Mutations in a minibinder against kinesin light chain

Target, kinesin light chain from leotiomyceta (possibly a single domain): MNSKAGRTREEMMGKDHIGTLESMNNLALTYLKQGRWEEAENLQMQVIETSKTKLGTDHPDTLTSMANLASTYSDQGRWEEAEELQMGVVEARRAKLGADHPDTLESMNDLAFTWKSKDRDEVALSMMRSGVQK

Starting binder, 74 residues: SLEELAEENGITEEEVEKAFKRQQEYLKKYREEPDEDTPMGRFKRRVVRELGEEEWEEWRFEIRIEALAALRRQ

Predicted complex (target, then binder):
Amino acid sequence: MNSKAGRTREEMMGKDHIGTLESMNNLALTYLKQGRWEEAENLQMQVIETSKTKLGTDHPDTLTSMANLASTYSDQGRWEEAEELQMGVVEARRAKLGADHPDTLESMNDLAFTWKSKDRDEVALSMMRSGVQK
Amino acid sequence: SLEELAEENGITEEEVEKAFKRQQEYLKKYREEPDEDTPMGRFKRRVVRELGEEEWEEWRFEIRIEALAALRRQ
Repeated sequence: MNSKAGRTREEMMGKDHIGTLESMNNLALTYLKQGRWEEAENLQMQVIETSKTKLGTDHPDTLTSMANLASTYSDQGRWEEAEELQMGVVEARRAKLGADHPDTLESMNDLAFTWKSKDRDEVALSMMRSGVQK
Repeated sequence: SLEELAEENGITEEEVEKAFKRQQEYLKKYREEPDEDTPMGRFKRRVVRELGEEEWEEWRFEIRIEALAALRRQ
């Protein structure tokens, strides 16, 4: 029955569509909150590839999923891997929205945070770890 | 100071002021701080708690200046 509540939204849009990707994103976030970094990374890479295939490389949801994986790398101090993803996101948003668009500026701020963290690696990692530890 | 930030990032004082104004407009428009589920959001929360909001505002401003400098180099 297509008229059943929240479930029918996925059926109307297709199960392999945005709704399914949102569920995978939520699971990855749960893994991150549990400290399961490798499982989150694997799932996030899967989300990115699926999103590229179904929505396109420059689709906003694809760019968001790339930003999410960059966040996972940042939490682990993997600044070079985070930077690579963030540069791709910034370039795509700059090309489509312009350099002064809020979304472009937001992603540029994320990249600049990565750059400053690379430059002050010990300080940045200390503040990140201190916020997690009690 | 604006002069020190401009020299450290290889841009003019006017560009530093522009970056500051754009950051303020960005914050007003969304009325949001970084999401707590992001690295910057977790960093902000701890810095504010341990060192105060003024320290976070300086970090945020320096991040914005570096972002602007990178945009202008291209």

The site was mostly helical. The binder's helix 2 lay by target Asp100 and Pro102, helix 3 met target Ser71, Asp75 and Phe113, and helix 4 covered the target stretch from Leu105 to Lys116. All structures and binding effects here were computed, and only experiments could confirm them.

1. Honestly, the E66T mutant looked like an improvement in predicted binding. In helix 4, Glu66 had rested against target Trp115 and formed a salt bridge with Lys116. Thr66 gave up Lys116, kept Trp115 and added target Ala112, so a compact side chain may have suited this nonpolar patch better. E66T was carried forward.

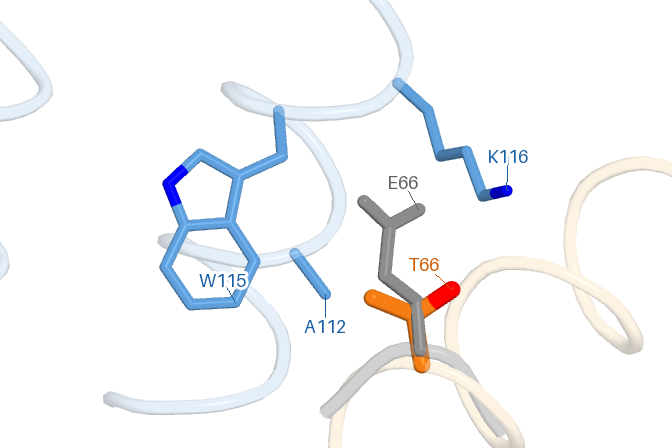
E66T with target Ala112, Trp115 and Lys116, showing the old side chain in gray, the new in orange and target residues in blue. The close-ups each come from a single predicted structure, whose polar contacts are dashed; the discussion ignores those that don't recur across predictions.

2. Judged against the best design so far, Q24E conferred essentially no change in predicted binding. Neither glutamine nor glutamate at this helix 2 position made lasting contact with the target, which probably left the added charge little to act on. Gln24 stayed.

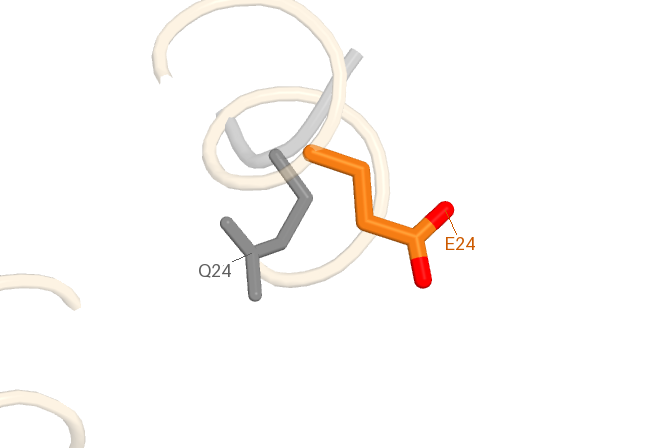
Q24E, with no target residue near enough to draw.

3. Following E32R, predicted binding to the target was reduced. Glu32, in a binder loop, had no regular partner on the target, and the variant could not be placed with confidence. The contacts therefore did not explain the cost of this charge reversal. The variant was set aside.

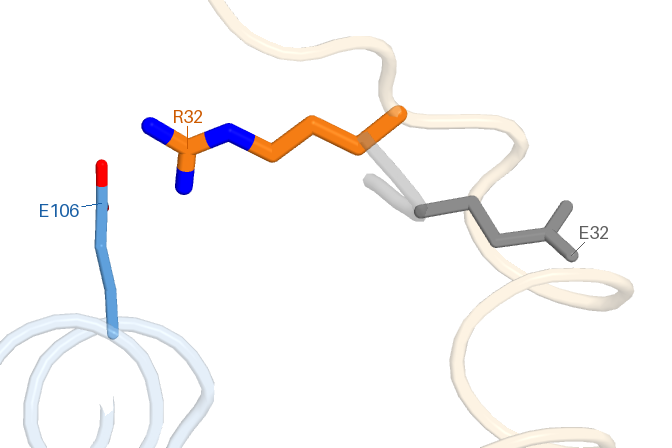
E32R laid onto the earlier design's pose, with target Glu106.

4. The modelled interaction between the target and the V48K variant benefited. Neither side chain at this helix 3 position held a target contact, but the binder shifted. Its Pro39 moved from packing against target Ser71 and Ser74 to Leu29, Leu32 and Asn68, and its Tyr30 left target Pro102. The gain was thus probably indirect. V48K was kept.

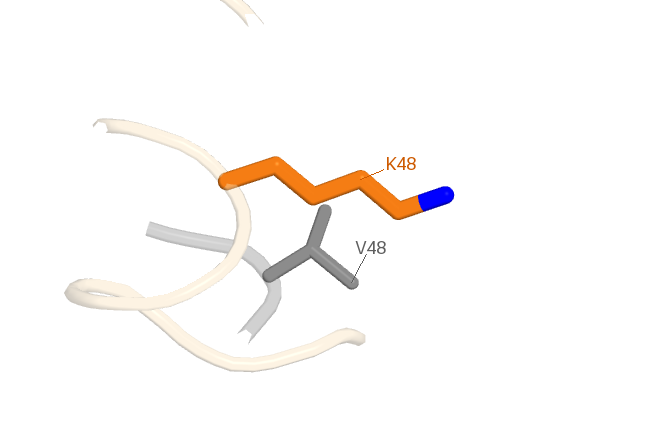
V48K, with the old binder laid onto the new pose and no target residue in range.

5. The binder bearing M40Y, L71V and Q74F was predicted to stick to the target far worse than the best design so far. Met40 in helix 3 had nestled against target Ser71, Asp110 and Phe113, and Leu71 in helix 4 against target Thr104, Leu105 and Met108. Leu71 and the binder's terminal Gln74 had also made backbone hydrogen bonds to target Arg94. No reliable complex emerged, and no single mutation could be blamed. All three were dropped.

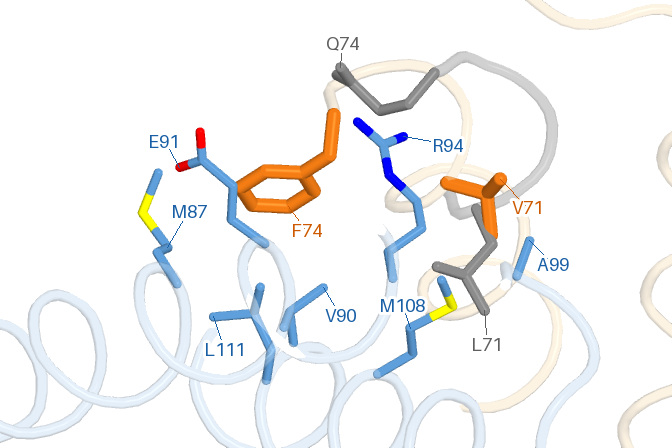
L71V and Q74F, with target residues including Val90, Arg94 and Met108.

6. Introduced into this binder, I63Y was a large setback for predicted binding. Ile63 in helix 4 had sat among target Asn109, Ala112, Phe113 and Lys116, whereas the variant found no convincing placement. A long aromatic side chain may have been too bulky for that space. Ile63 stayed.

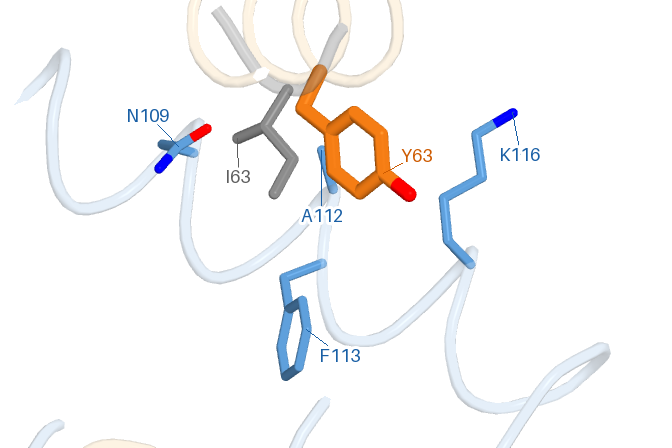
I63Y with target Asn109, Ala112, Phe113 and Lys116.

7. The R46Y mutant looked like a long step backward in the predictions. Arg46 in helix 3 had formed a salt bridge with target Asp75, which neutral tyrosine cannot replace. That was a plausible cause, although the variant's position was too uncertain to show new contacts. Arg46 was retained.

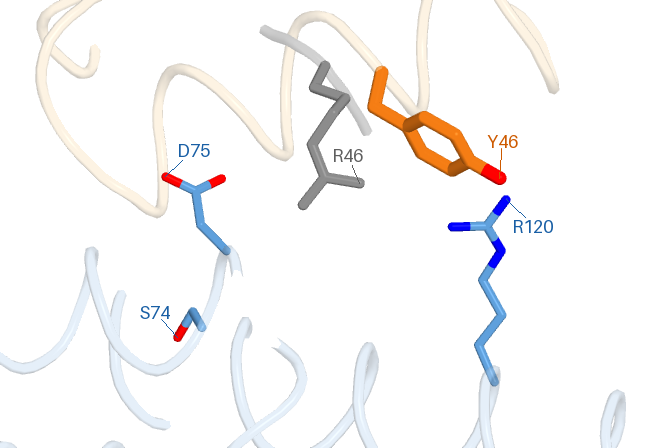
R46Y laid onto the earlier design's pose, with target Ser74, Asp75 and Arg120.

8. Judged against the best design so far, A6L, E32R and F43R together conferred greatly improved predicted binding. Position 6 in helix 1 and loop position 32 had no persistent target contact before or after. In helix 3, Phe43 had lain against target Ser74, Asp75, Trp79 and Phe113. Arg43 kept those neighbors, turned the Asp75 contact into a salt bridge and hydrogen-bonded to target Ser117. Elsewhere, binder Phe20 gained target Leu105 and Asn109, binder Arg22 hydrogen-bonded to the backbone of target Asp100, and binder Arg42 lost its bridge to Asp75. Arginine's long stem and charged tip seemed well matched to the aromatic and acidic surroundings of position 43, but no variant isolated F43R. All three were kept, including E32R, which had fared worse alone in an earlier background.

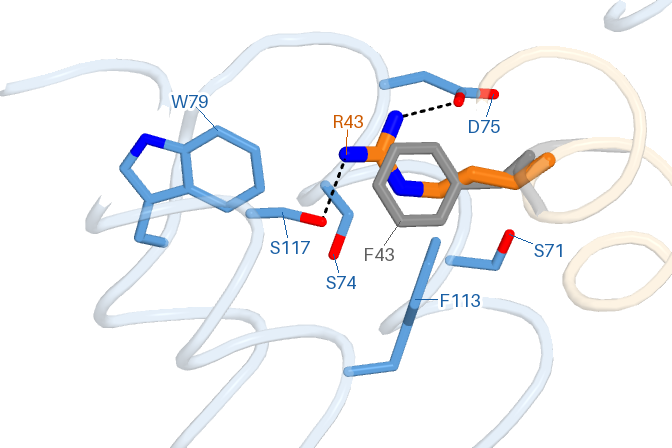
F43R with target Ser71, Ser74, Asp75, Trp79, Phe113 and Ser117.

9. Following F20W, M40Y and I63W, computed binding was sharply reduced. Binder Phe20 had touched target Leu105 and Asn109, while binder Met40 and Ile63 both met target Phe113. With all three enlarged, no dependable binding arrangement was found. Crowding would fit this result and trials 5 and 6, but the individual effects could not be separated. None was kept.

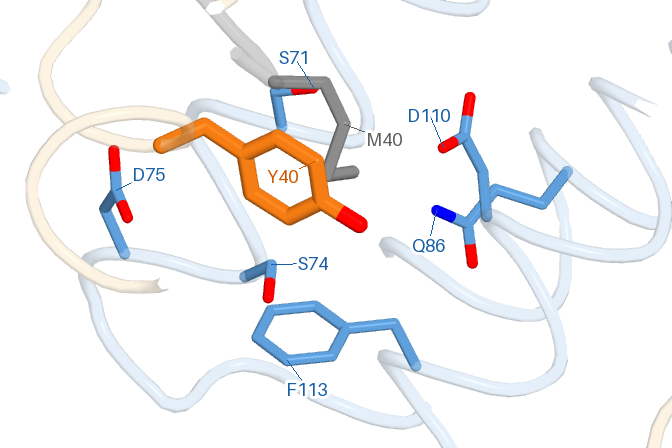
M40Y with target residues including Ser71, Asp110 and Phe113.

10. The predicted interaction between the target and the E50D variant was about unchanged. Glu50 in helix 3 had reached target Arg120 to form a salt bridge, while the shorter aspartate held no contact. That pair apparently contributed little, as is common for salt bridges exposed to water. Glu50 stayed.

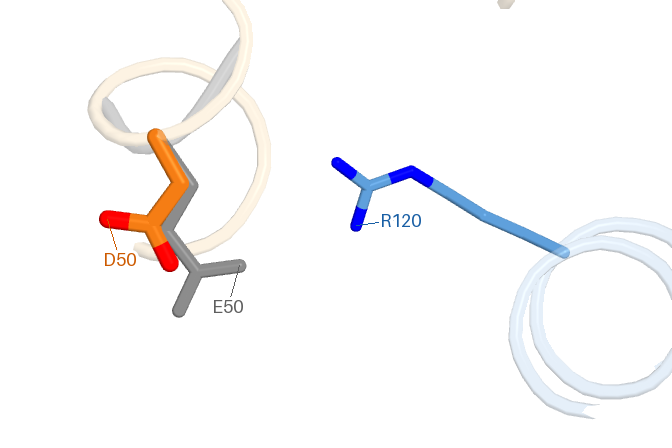
E50D with target Arg120.

11. The binder bearing L71Q was expected to stick far less well than the best design so far. Leu71 had packed against target Thr104, Leu105 and Met108; Gln71 instead touched target Ala99 and hydrogen-bonded to Asp100. Binder Phe20, Arg22 and Gln23 also lost contacts. The polar amide seemed a poor substitute for leucine on this largely hydrophobic patch, and it was dropped.

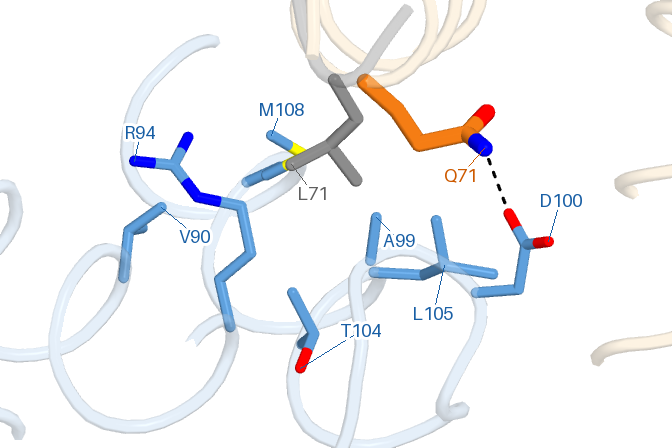
L71Q with target residues including Ala99, Asp100, Thr104, Leu105 and Met108.

12. Introduced into helix 2, F20M was a setback for modelled binding. The Phe20 ring had covered target Leu105 and Asn109, but Met20 settled on neither. Binder Leu68 picked up Leu105, while binder Lys44 lost its hydrogen bond to Asn109. A rigid ring probably filled this spot better than a flexible chain. Phe20 stayed.

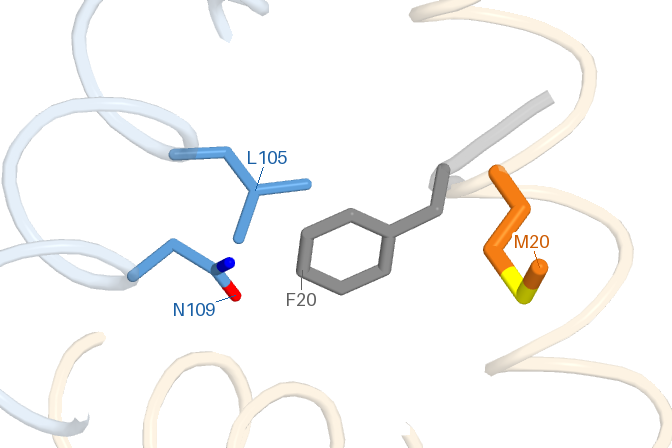
F20M with target Leu105 and Asn109.

13. The D37R mutant frankly looked like a major step backward in predicted binding. Loop residue Asp37 had only grazed target Leu29, and Arg37 had no stable partner, so local contacts did not explain the loss. Farther away, binder Tyr26, Tyr30 and Arg32 gained packing around target Pro102 and Leu105, while binder Phe20 and Arg22 lost contacts. The loop may have influenced how helix 2 sat. Asp37 was retained.

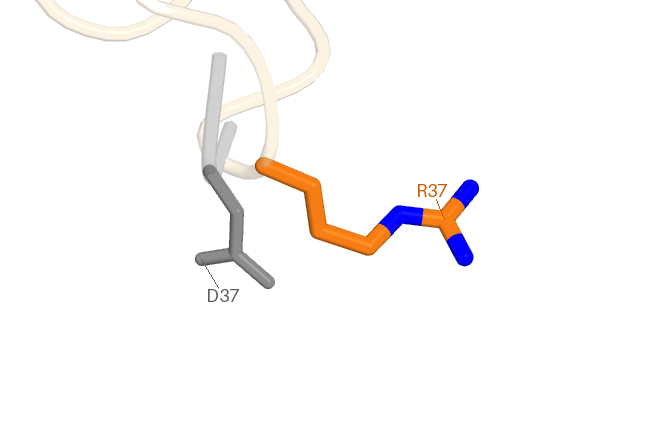
D37R, with no target residue close enough to show.

14. Judged against the best design so far, K44L conferred greatly diminished computed binding. From helix 3, Lys44 had hydrogen-bonded to target Asn109, formed a salt bridge with Asp110 and leaned on Phe113. Leu44 did none of these, and binder Arg31 lost its bridge to target Glu106. The position appeared to need both reach and positive charge. Lys44 stayed.

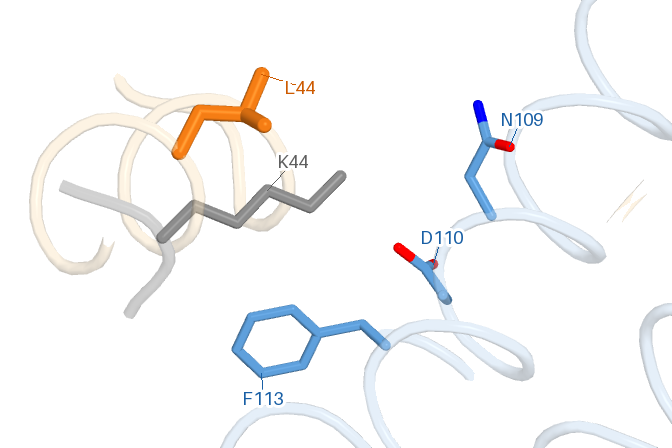
K44L with target Asn109, Asp110 and Phe113.

15. Following Y26R, predicted binding was reduced. Tyr26 in helix 2 had rested on target His101 and Pro102. Arg26 kept both and added a salt bridge to target Asp103, so the contacts alone did not account for the decline. Perhaps a flat aromatic ring fitted against the proline better. The mutation was dropped.

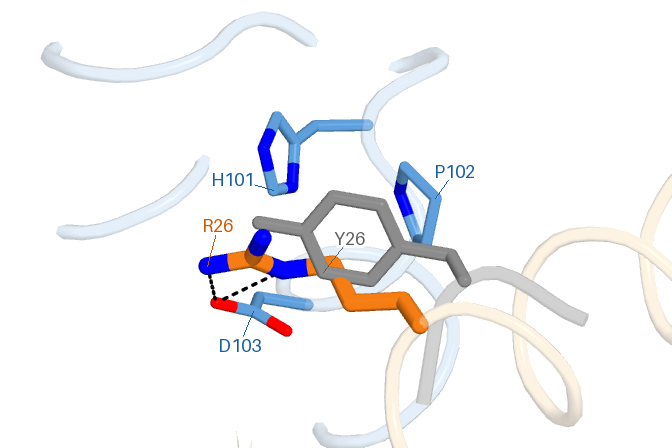
Y26R with target His101, Pro102 and Asp103.

16. The modelled interaction between the target and the variant with R31G, M40L and R43L suffered badly. Loop residue Arg31 had formed salt bridges with target Asp103 and Glu106, while Met40 and Arg43 had engaged the target surface around Ser71, Asp75 and Phe113. None of the replacements held a target contact, and the binder shifted. Losing charge pairs probably mattered, but each mutation's share was unknown. None was kept.

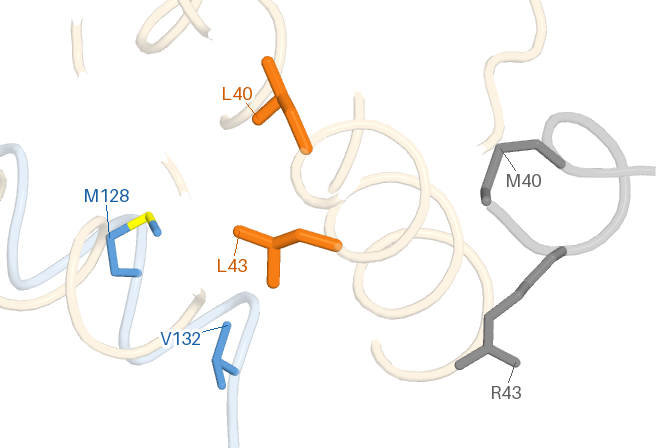
R43L and M40L, with the old binder laid onto the new pose, beside target Met128 and Val132.

The best design overall came from trial 8. It carried A6L, E32R, F43R, V48K and E66T, and was predicted to bind far better than the start, with a confidently modelled interface.

Final binder: SLEELLEENGITEEEVEKAFKRQQEYLKKYRREPDEDTPMGRRKRRVKRELGEEEWEEWRFEIRITALAALRRQ

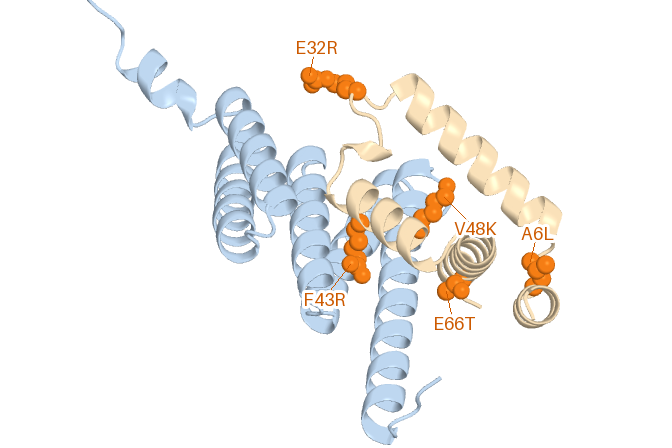
The final complex, with the target in pale blue, the binder in pale orange and side chains that differ from the start as orange spheres.

For this target, the predictions favored long, positively charged side chains facing its acidic residues: binder Arg43 and Arg46 at target Asp75, binder Lys44 at target Asp110, and binder Arg31 at target Asp103 and Glu106. Single mutations supported Lys44 and Arg46, whereas the case for Arg31, Arg43 and neighboring Met40 rested on combined changes.

Along the target surface from Pro102 to Lys116, they favored closely fitted packing from the binder: aromatic Phe20 and Tyr26, aliphatic Ile63 and Leu71, and compact Thr66. Binder Lys48 and Asp37 were also preferred, despite little or no direct contact. The changes to avoid were aromatic bulk at position 63, a polar side chain at 71, and loss of positive charge at 44 or 46. A salt bridge alone was an unreliable guide, since predicted binding improved when one was lost at position 66, held when one was lost at 50, and fell when one was gained at 26.